# Shaping an antibody against a Nocardia protein

A tryptophan on a helix, in a site rich in charged side chains, was our landmark on the target, a carboxymuconolactone decarboxylase family protein from Nocardia. The binder was an antibody Fv. Nothing was measured at the bench: every structure and every effect on binding came from a model.

The target sequence: MRPSLDKVMPEAWEAAEAFSSAIRSAVLRRGLSAQETEFIKLRASQLNACAFCVELHSREARRAGIAQQQLDVLPAWRETGLFDERQRAVLAVAEAATVLPTTDESEADLVGARRVLGEEAFVAAEWVAVTINAFNRISILSRHTVRPRDTEGKIIR

The starting design: VH: QVQLQQPGAELVRPGASVKLSCKASGYTFTDDMTNWFKQRPDQGLEWIGRIYPFVGYTHYNQKFKDKAILTVDRSSSTAYMQLSSLTSEDSAVYYCTREDQYEFFYAEFDYWGQGTSVTVSS VL: DVVMTQTPLSLPVSLGDQASISCRSSQTLLPYTPPYYFHWYLQKPGQSPKLLIYKASDRFSGVPDRFSGSGSGTDFTLKISRVEAEDLGVYFCSQYFKQLTTFGGGTKLEIK

A model of the two together, with the target as the first chain:
């Protein structure tokens, strides 16, 4: 049993939220779409096994218009042709930024993603990946739970 | 069902102290902040402070730091607020609330006790 | 100190009317929000307050869709598209900022 990080140090949580908001604003200006952002967030959350974050970002991905079929096969995205070139690039960034240290393979993936996305969108993707990894850890260490929702998507109390 | 049970009324004398109780049920008491509010008739709500029952961590509105002390009894899932040096200005309804923390957003007070009416009278 | 100013203080309506309640904070929220730490509560006569809208625009469970919230920064609005008798009471806005919770003074929705 561990106390929640955000409850014991709310000032740190407030700073983390400000950081996330700044990234959200900046990446749109750098040519990274809302769908591309949610692909990164969801994939990193799966890799870190953050149940709370997977549930949250699955919902946000659907709101951003990502097809359910893509979400269903996301853990095996390398094995299917359902993801376009840019989507594969941002997923590669999510993998490389999350599973550390980097390898020759993940470094090659980063080179390829940079070429596909261009410099600004590539850096934006990396910032999204850094940010979601921090929030994954906050939720895991705080033991944030997944709670049931009604048919309107509201938490059942 | 989430419930916060408070006694209905307390009649106290000026200068005395009172300890108000708030019995929680229907949720894991230690997981959520408990907040306290003061409401005088025909007035708005004033936030007194909050306590994180897991560790006993408290935050107070500066206005109430010398008036109120928040504590918990984890074994009975009960929050307490002690008000000291009572004056007529302390006559009010006092509420306890659950602050839902599920989505990382503070100050969502989703369940409220029925309130304890404190009357300070000679 | 944070001051939450609600307007109007009293809002007389006929049943079926649209109602609009404003709330302004003297302190801006962090420039990197949403979601906002801004909420609306309804206190019916003789009852404790109940959460109505959270994060400025999200309806709490069981709240009818005739209630809607909007706004950003320091200016927030609650609208009721068609007032019903059960909607009467006092509406409070609240804000969490730098670990302090502040409520507005309330808006009384009543039948004229």
């Amino acid at each position: 049993m561990r106390p929640s990080l955000d409850k014991v140090m709310p000032e740190a949580w407030e700073a983390a939220e400000a950081f996330s908001s700044a990234i959200r604003s900046a990446v749109l200006r750098r040519g990274l779409s809302a769908q591309e952002t949610e692909f990164i967030k969801l994939r990193a959350s799966q890799l870190n096994a953050c149940a709370f974050c997977v549930e949250l970002h699955s919902r946000e991905a659907r709101r951003a218009g990502i097809a359910q079929q893509q979400l269903d096969v996301l853990p095996a995205w390398r094995e299917t042709g359902l993801f376009d070139e840019r989507q594969r690039a941002v997923l590669a960034v999510a993998e490389a930024a999350t599973v550390l240290p980097t390898t020759d393979e993940s470094e090659a993936d980063l080179v390829g993603a940079r070429r596909v996305l261009g410099e600004e969108a590539f850096v934006a993707a990396e910032w999204v990946a850094v940010t979601i990894n921090a929030f994954n850890r906050i939720s895991i260490l705080s033991r944030h739970t997944v709670r049931p929702r009604d048919t309107e998507g509201k938490i059942i109390r | 069902q989430v419930q916060l049970q408070q006694p209905g009324a307390e009649l106290v004398r000026p200068g005395a102290s009172v300890k108000l109780s708030c019995k929680a049920s229907g949720y894991t008491f230690t997981d959520d902040m408990t907040n306290w509010f003061k409401q005088r008739p025909d007035q708005g709500l004033e936030w007194i402070g909050r306590i994180y029952p897991f560790v006993g961590y408290t935050h107070y509105n500066q206005k109430f730091k010398d008036k109120a002390i928040l504590t918990v009894d984890r074994s009975s899932s009960t929050a307490y607020m002690q008000l000291s040096s009572l004056t007529s200005e302390d006559s009010a309804v006092y509420y306890c609330t659950r602050e839902d923390q599920y989505e990382f957003f503070y100050a969502e007070f989703d369940y409220w006790g029925q309130g304890t009416s404190v009357t300070v009278s000679s | 100190d944070v001051v939450m100013t609600q307007t109007p203080l009293s809002l007389p309506v006929s049943l079926g009317d649209q109602a609009s309640i404003s709330c302004r904070s003297s302190q801006t929220l962090l420039p990197y929000t949403p979601p906002y730490y801004f909420h609306w509560y309804l206190q019916k006569p003789g009852q404790s307050p109940k959460l109505l809208i959270y994060k400025a625009s999200d309806r709490f469970s069981g709240v009818p869709d005739r209630f809607s919230g909007s706004g950003s920064g320091t200016d927030f609005t609650l609208k009721i598209s068609r007032v019903e008798a059960e909607d009467l009471g006092v509406y409070f806005c609240s804000q969490y900022f730098k670990q302090l919770t502040t409520f507005g003074g309330g808006t009384k929705l009543e039948i004229k």

I'll label binder residues HC for heavy chain or LC for light chain, and unlabelled residues belong to the target. Numbering runs sequentially along each chain rather than following an antibody scheme. Each step began from the running best, and only predicted improvements were carried forward.

## 1. Glycine in place of HC Phe54

Against the running best, the variant with glycine in place of HC Phe54 tied on predicted affinity. This CDR-H2 ring had rested on the target's N-terminal Met1, Arg2 and Pro3, whereas glycine made no lasting contact. Apparently that packing contributed little.

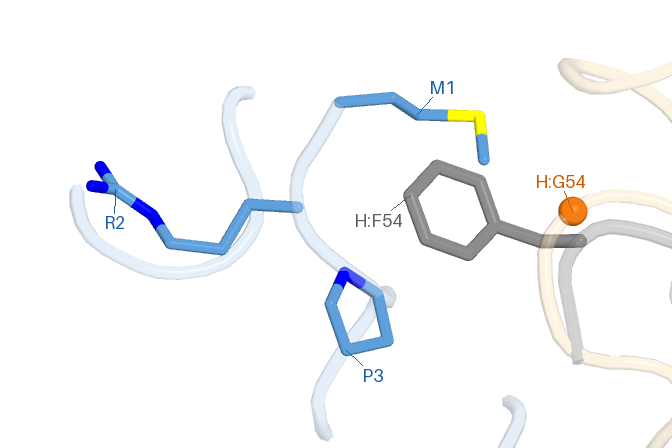
Glycine in place of HC Phe54, with the old side chain gray, the new residue orange, and target Met1, Arg2 and Pro3 blue. Dashes in these pictures mark polar contacts in a single prediction; the text goes by what most predictions agree on, which may be fewer bonds.

## 2. Leucine in place of HC Tyr111

Next came leucine in place of HC Tyr111, and the predicted call was no effect on binding. The tyrosine, at the end of CDR-H3, had leaned against Arg157. Leucine lost that contact, although a new salt bridge from HC Asp32 to Arg147 may have compensated.

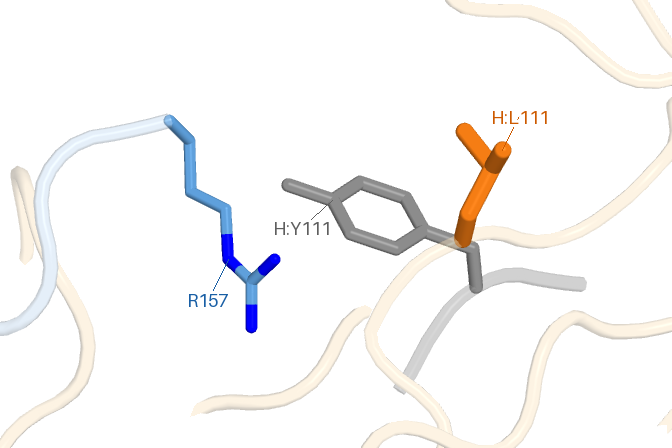
Leucine in place of HC Tyr111, shown with target Arg157.

## 3. Tryptophan in place of HC Tyr52

Tryptophan in place of HC Tyr52 produced modelled binding equivalent to the running best. In CDR-H2, tyrosine had touched Pro3, Lys7 and Val8 and hydrogen-bonded to the Ser4 backbone. The larger ring also covered Met1 and Ser4 but gave up the hydrogen bond, plausibly an even trade.

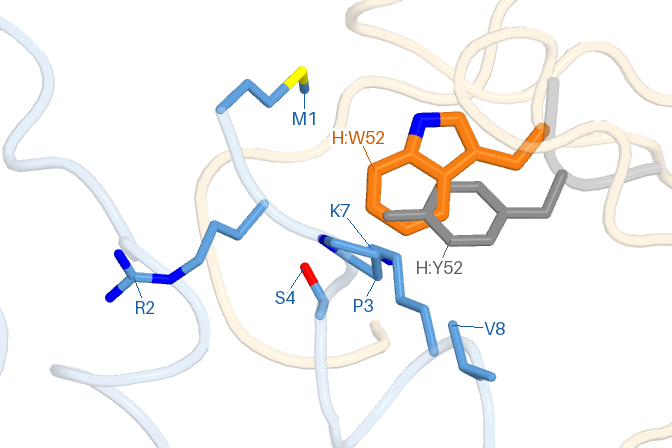
Tryptophan in place of HC Tyr52, with target Met1, Pro3, Ser4, Lys7 and Val8.

## 4. Glycine in place of HC Asp110

Glycine in place of HC Asp110 was expected to come out level with the running best. It removed a CDR-H3 salt bridge to Arg157, while HC Tyr102 came to lie against that arginine. With HC Asp100 also pairing with Arg157, the lost charge may have been redundant.

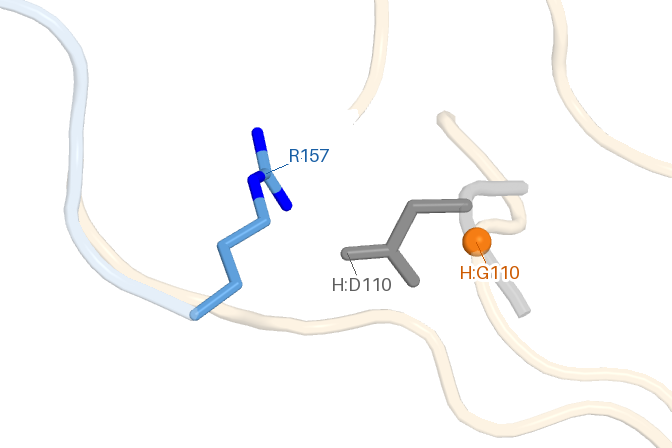
Glycine in place of HC Asp110, shown with target Arg157.

## 5. Tyrosine in place of HC Phe54

The variant with tyrosine in place of HC Phe54 matched the running best on computed affinity. The ring still covered Met1, Arg2 and Pro3, and it added a hydrogen bond to the Met1 backbone. Chain ends are often mobile and well hydrated, so that bond was perhaps worth little.

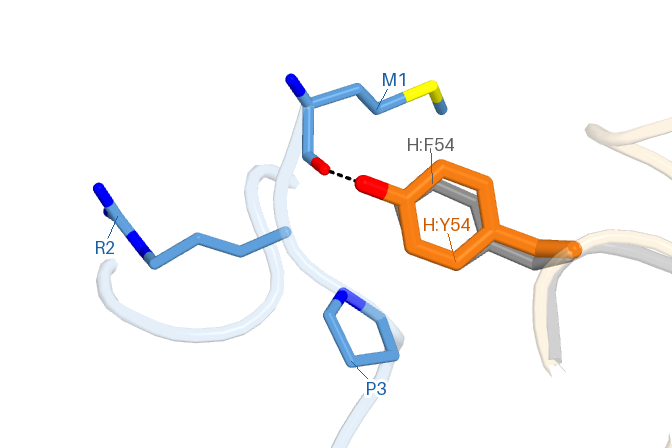
Tyrosine in place of HC Phe54, beside target Met1, Arg2 and Pro3.

## 6. Methionine in place of HC Tyr106

For methionine in place of HC Tyr106, the prediction was unchanged binding. Neither side chain held a steady contact with the target from this CDR-H3 position, so there was probably little to lose at this stage.

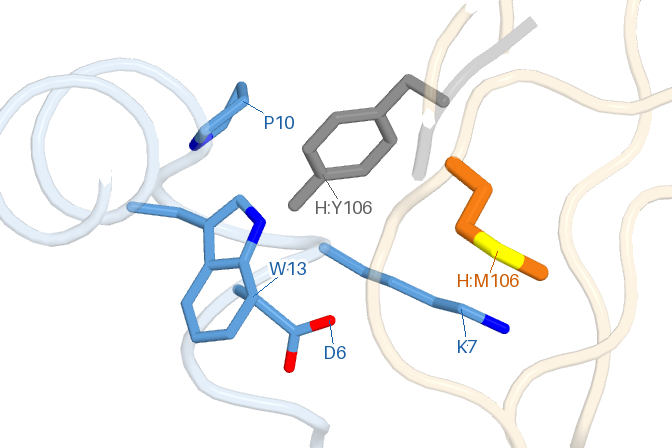
Methionine in place of HC Tyr106, with target Asp6, Lys7, Pro10 and Trp13.

## 7. Phenylalanine in place of HC Glu103

Phenylalanine in place of HC Glu103 produced tighter predicted binding, and this design became the running best. The CDR-H3 glutamate had formed a salt bridge with Arg149. Phenylalanine instead settled against Asp6, Phe52, His144 and our landmark, Trp13.

Nearby, HC Phe104 reached Leu56 and HC Phe105 gained a backbone hydrogen bond to Lys7, while HC Tyr52 let go of Pro3 and Ser4. My reading was that sheltering a ring among aromatic neighbours paid better than an ion pair competing with water.

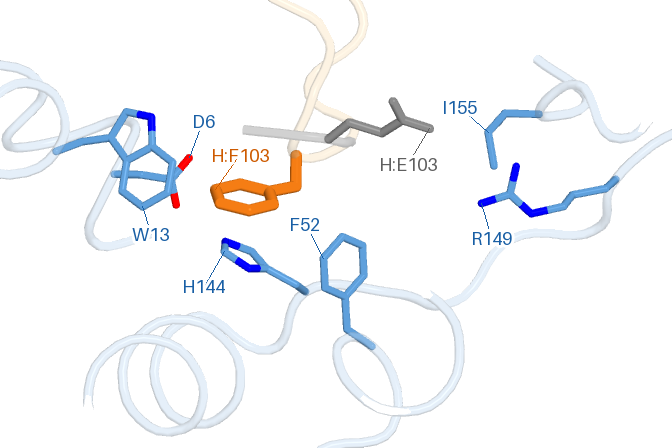
Phenylalanine in place of HC Glu103, with target Asp6, Trp13, Phe52, His144 and Arg149.

## 8. Isoleucine in place of HC Phe54

Isoleucine in place of HC Phe54 was predicted to finish even with the new running best. It touched Met1, Arg2 and Pro3 just as the ring had, again suggesting that this position did not need an aromatic.

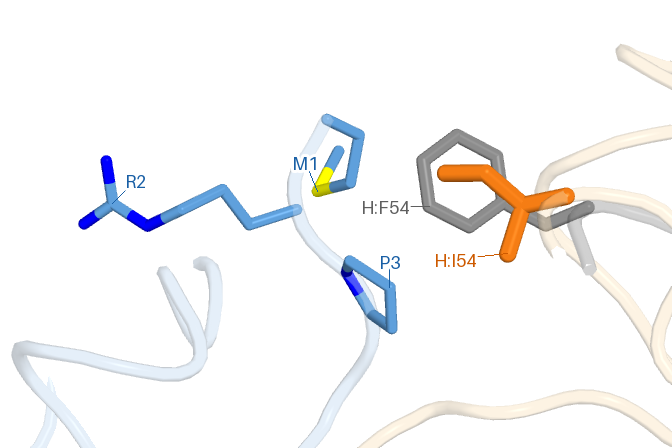
Isoleucine in place of HC Phe54, beside target Met1, Arg2 and Pro3.

## 9. Aspartate in place of HC Met33

Against the running best, aspartate in place of HC Met33 tied on modelled affinity. In CDR-H1, packing against Lys7 became a salt bridge, but HC Gln101 and HC Phe105 lost their own contacts with that lysine. The gain and the losses may have cancelled.

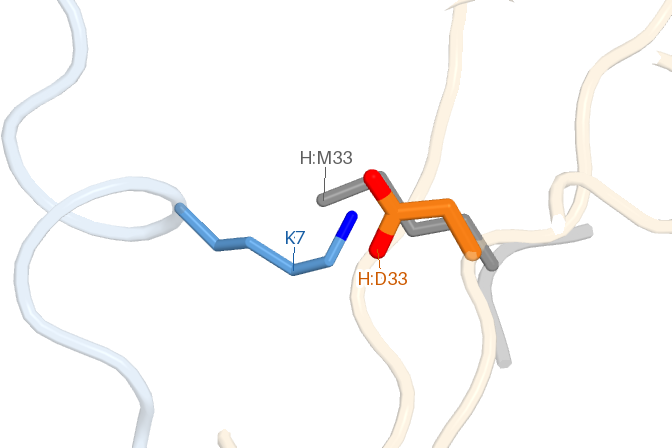
Aspartate in place of HC Met33, beside target Lys7.

## 10. Serine in place of HC Asp100, proline in place of LC Arg59

Serine in place of HC Asp100 came together with proline in place of LC Arg59, and the computed verdict was no difference in binding. The CDR-H3 salt bridge to Arg147 dwindled to a glancing contact, while in CDR-L2 both old and new residues only grazed Lys154. The pose shifted too, and the separate effects could not be untangled.

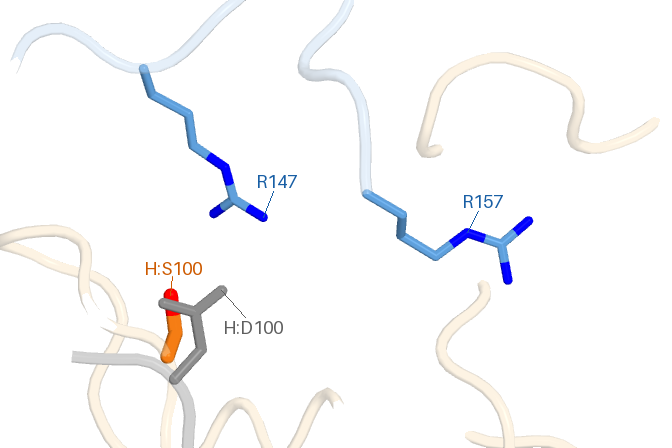
Serine in place of HC Asp100, with target Arg147 and Arg157.

## 11. Aspartate in place of LC Tyr96

Aspartate in place of LC Tyr96 produced far looser predicted binding than the running best. This CDR-L3 tyrosine had merely brushed Pro10, and aspartate made no steady contact, so direct contacts hardly explained the drop.

However, the pose moved, separating HC Tyr102 from Phe52 and HC Phe103 from Asp6. Perhaps the ring had supported the binding loops, or the new charge was unwelcome near the target's acidic helix.

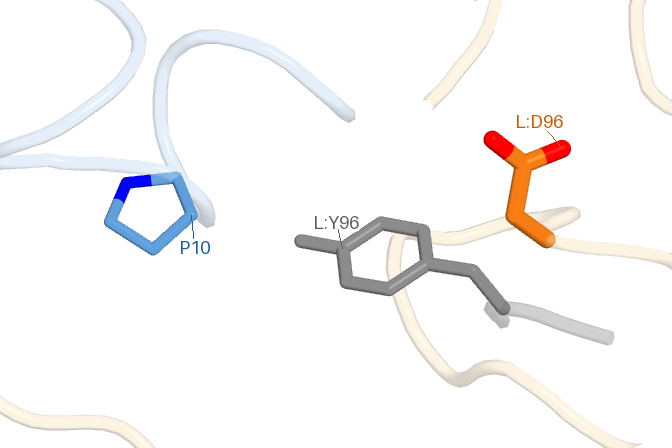
Aspartate in place of LC Tyr96, shown with target Pro10.

## 12. Lysine in place of HC Tyr52

Lysine in place of HC Tyr52 was expected to fall behind the running best. Tyrosine had rested on Val8, whereas lysine only skimmed Pro10 and Trp13. In the shifted pose, HC Phe54 and HC Val55 both left Pro3. Since tryptophan had been tolerated, a broad ring seemed to suit this spot better than a flexible, charged chain.

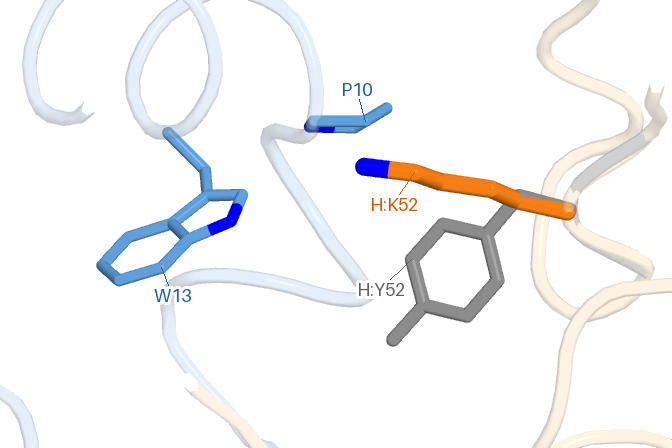
Lysine in place of HC Tyr52, with target Pro10 and Trp13 and the old binder superimposed on the new pose.

## 13. Asparagine in place of HC Tyr102, lysine in place of HC Asp110

For asparagine in place of HC Tyr102 with lysine in place of HC Asp110, the predicted call was sharply reduced binding. In CDR-H3, the tyrosine had lain against Phe52, Arg147 and Ile155, and the aspartate had paired with Arg157.

The variant could not be placed reliably on the target, so its contacts were unknown. Lost packing and repulsion from Arg157 were both plausible, but neither change was tested alone.

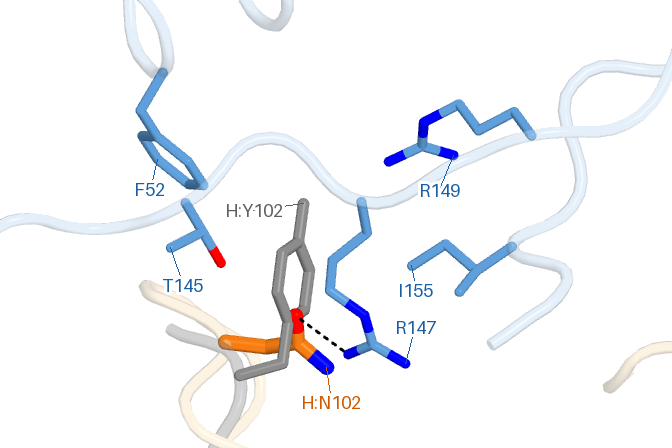
Asparagine in place of HC Tyr102, with target Phe52, Thr145, Arg147, Arg149 and Ile155.

## 14. Leucine in place of HC Tyr106, aspartate in place of LC Tyr96

Leucine in place of HC Tyr106, together with aspartate in place of LC Tyr96, was predicted to weaken binding greatly. Unlike in step 6, HC Tyr106 had by now been hydrogen-bonding to Asp6 and Trp13 and pressing against Lys7 and Trp13. Neither new residue held onto the target, and the pose shifted. The LC change had already caused a large drop alone, so the cost of leucine remained uncertain.

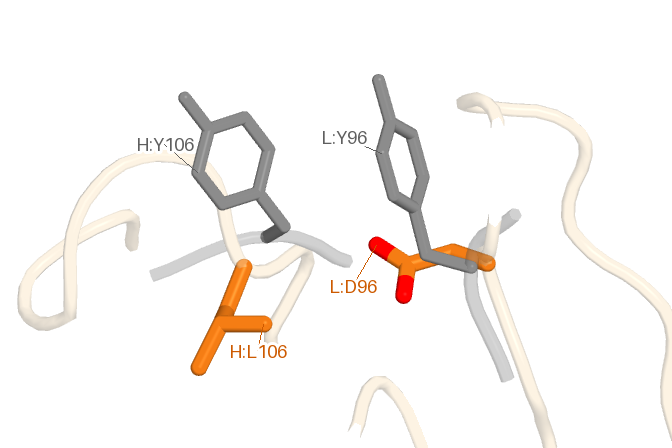
Leucine in place of HC Tyr106 and aspartate in place of LC Tyr96, with the old binder superimposed on the new pose and no target residue near enough to draw.

## 15. Glycine in place of HC Ala107

Glycine in place of HC Ala107 produced tighter modelled binding and was carried into the running best. Neither residue made a lasting target contact, so contacts at this position did not explain the gain. Glycine permits backbone angles that alanine resists and may have let CDR-H3 settle, which would fit a new hydrogen bond from HC Gln101 to Ser4.

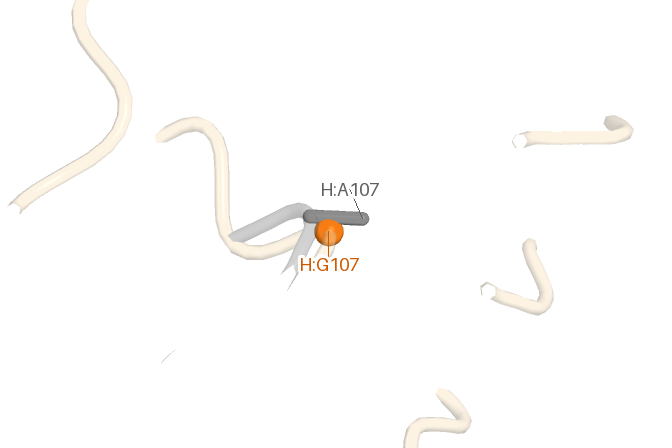
Glycine in place of HC Ala107, with no target residue near enough to draw.

## 16. Tryptophan in place of HC Tyr52

Tryptophan in place of HC Tyr52, in this newer setting, was expected to come out level with the running best. It extended the packing from Pro3 and Val8 to Met1 and Lys7, but HC Gln101 lost its hydrogen bond to Ser4. As before, wider coverage brought no evident advantage.

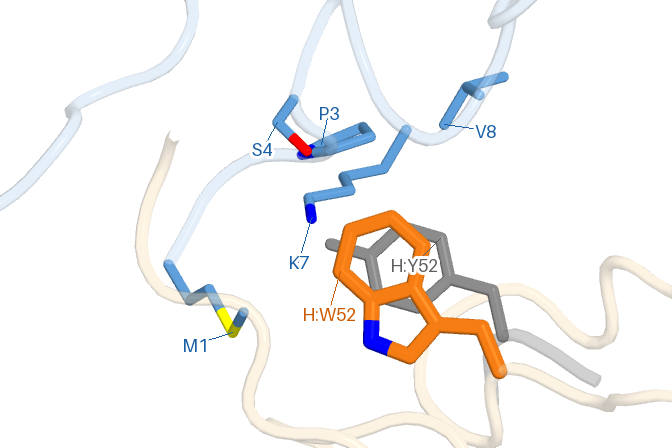
Tryptophan in place of HC Tyr52, with target Met1, Pro3, Ser4, Lys7 and Val8.

## 17. Isoleucine in place of HC Phe54, glycine in place of HC Phe104

Against the running best, the variant with isoleucine in place of HC Phe54 and glycine in place of HC Phe104 won on predicted affinity, and both changes were kept. Isoleucine retained Met1 but lost Arg2 and Pro3. Glycine gave up the ring's contacts with Trp13, Phe52 and Leu56.

Those losses did not explain an improvement. Removing a bulky neighbour may have eased the fit of HC Phe103. Still, isoleucine had tied only in an earlier design, and this glycine was never tried alone, so the credit stayed with the pair.

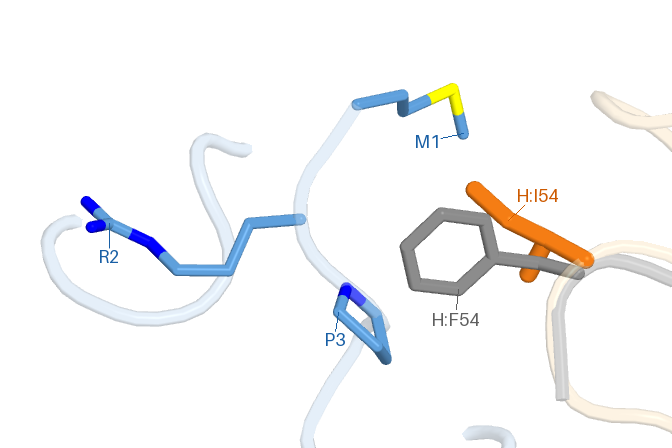
Isoleucine in place of HC Phe54, shown with target Met1, Arg2 and Pro3.

## What this target wanted from a binder

The overall best design: VH: QVQLQQPGAELVRPGASVKLSCKASGYTFTDDMTNWFKQRPDQGLEWIGRIYPIVGYTHYNQKFKDKAILTVDRSSSTAYMQLSSLTSEDSAVYYCTREDQYFGFYGEFDYWGQGTSVTVSS VL: DVVMTQTPLSLPVSLGDQASISCRSSQTLLPYTPPYYFHWYLQKPGQSPKLLIYKASDRFSGVPDRFSGSGSGTDFTLKISRVEAEDLGVYFCSQYFKQLTTFGGGTKLEIK

It carried HC Ile54, HC Phe103, HC Gly104 and HC Gly107. Its predicted binding was far better than the starting design's, and its interface was modelled with confidence.

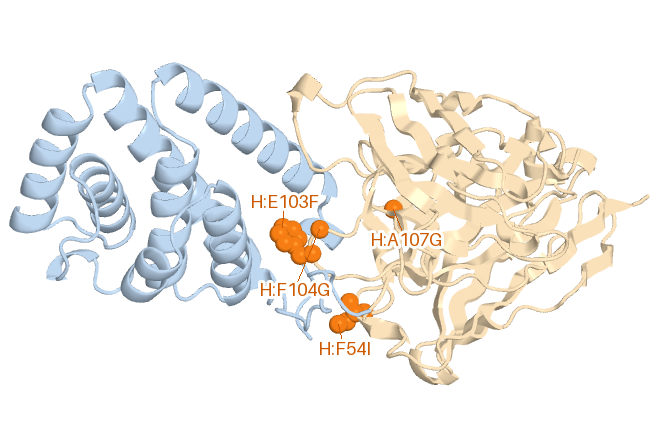
The whole final complex, with the target pale blue, the binder pale orange, and side chains that differ from the start as orange spheres.

The predictions favored an aromatic ring at HC 103, set against Trp13, Phe52 and His144. Around it, HC Tyr102 covered Phe52, Arg147 and Ile155, and HC Tyr106 hydrogen-bonded to Asp6 and Trp13, although the individual worth of those contacts was not isolated. Glycine was favored at HC 107 and, alongside HC Ile54, at HC 104.

Near Lys7 and Val8, the model accepted tyrosine or tryptophan at HC 52, while HC 54 tolerated everything tried. Acidic side chains met the target's basic loop, with HC Asp100 facing Arg147 and both HC Glu108 and HC Asp110 facing Arg157, though individual salt bridges often appeared expendable.

The predictions argued against aspartate at LC 96, where tyrosine seemed to matter despite little target contact. They also disfavored lysine at HC 52, and asparagine at HC 102 combined with lysine at HC 110.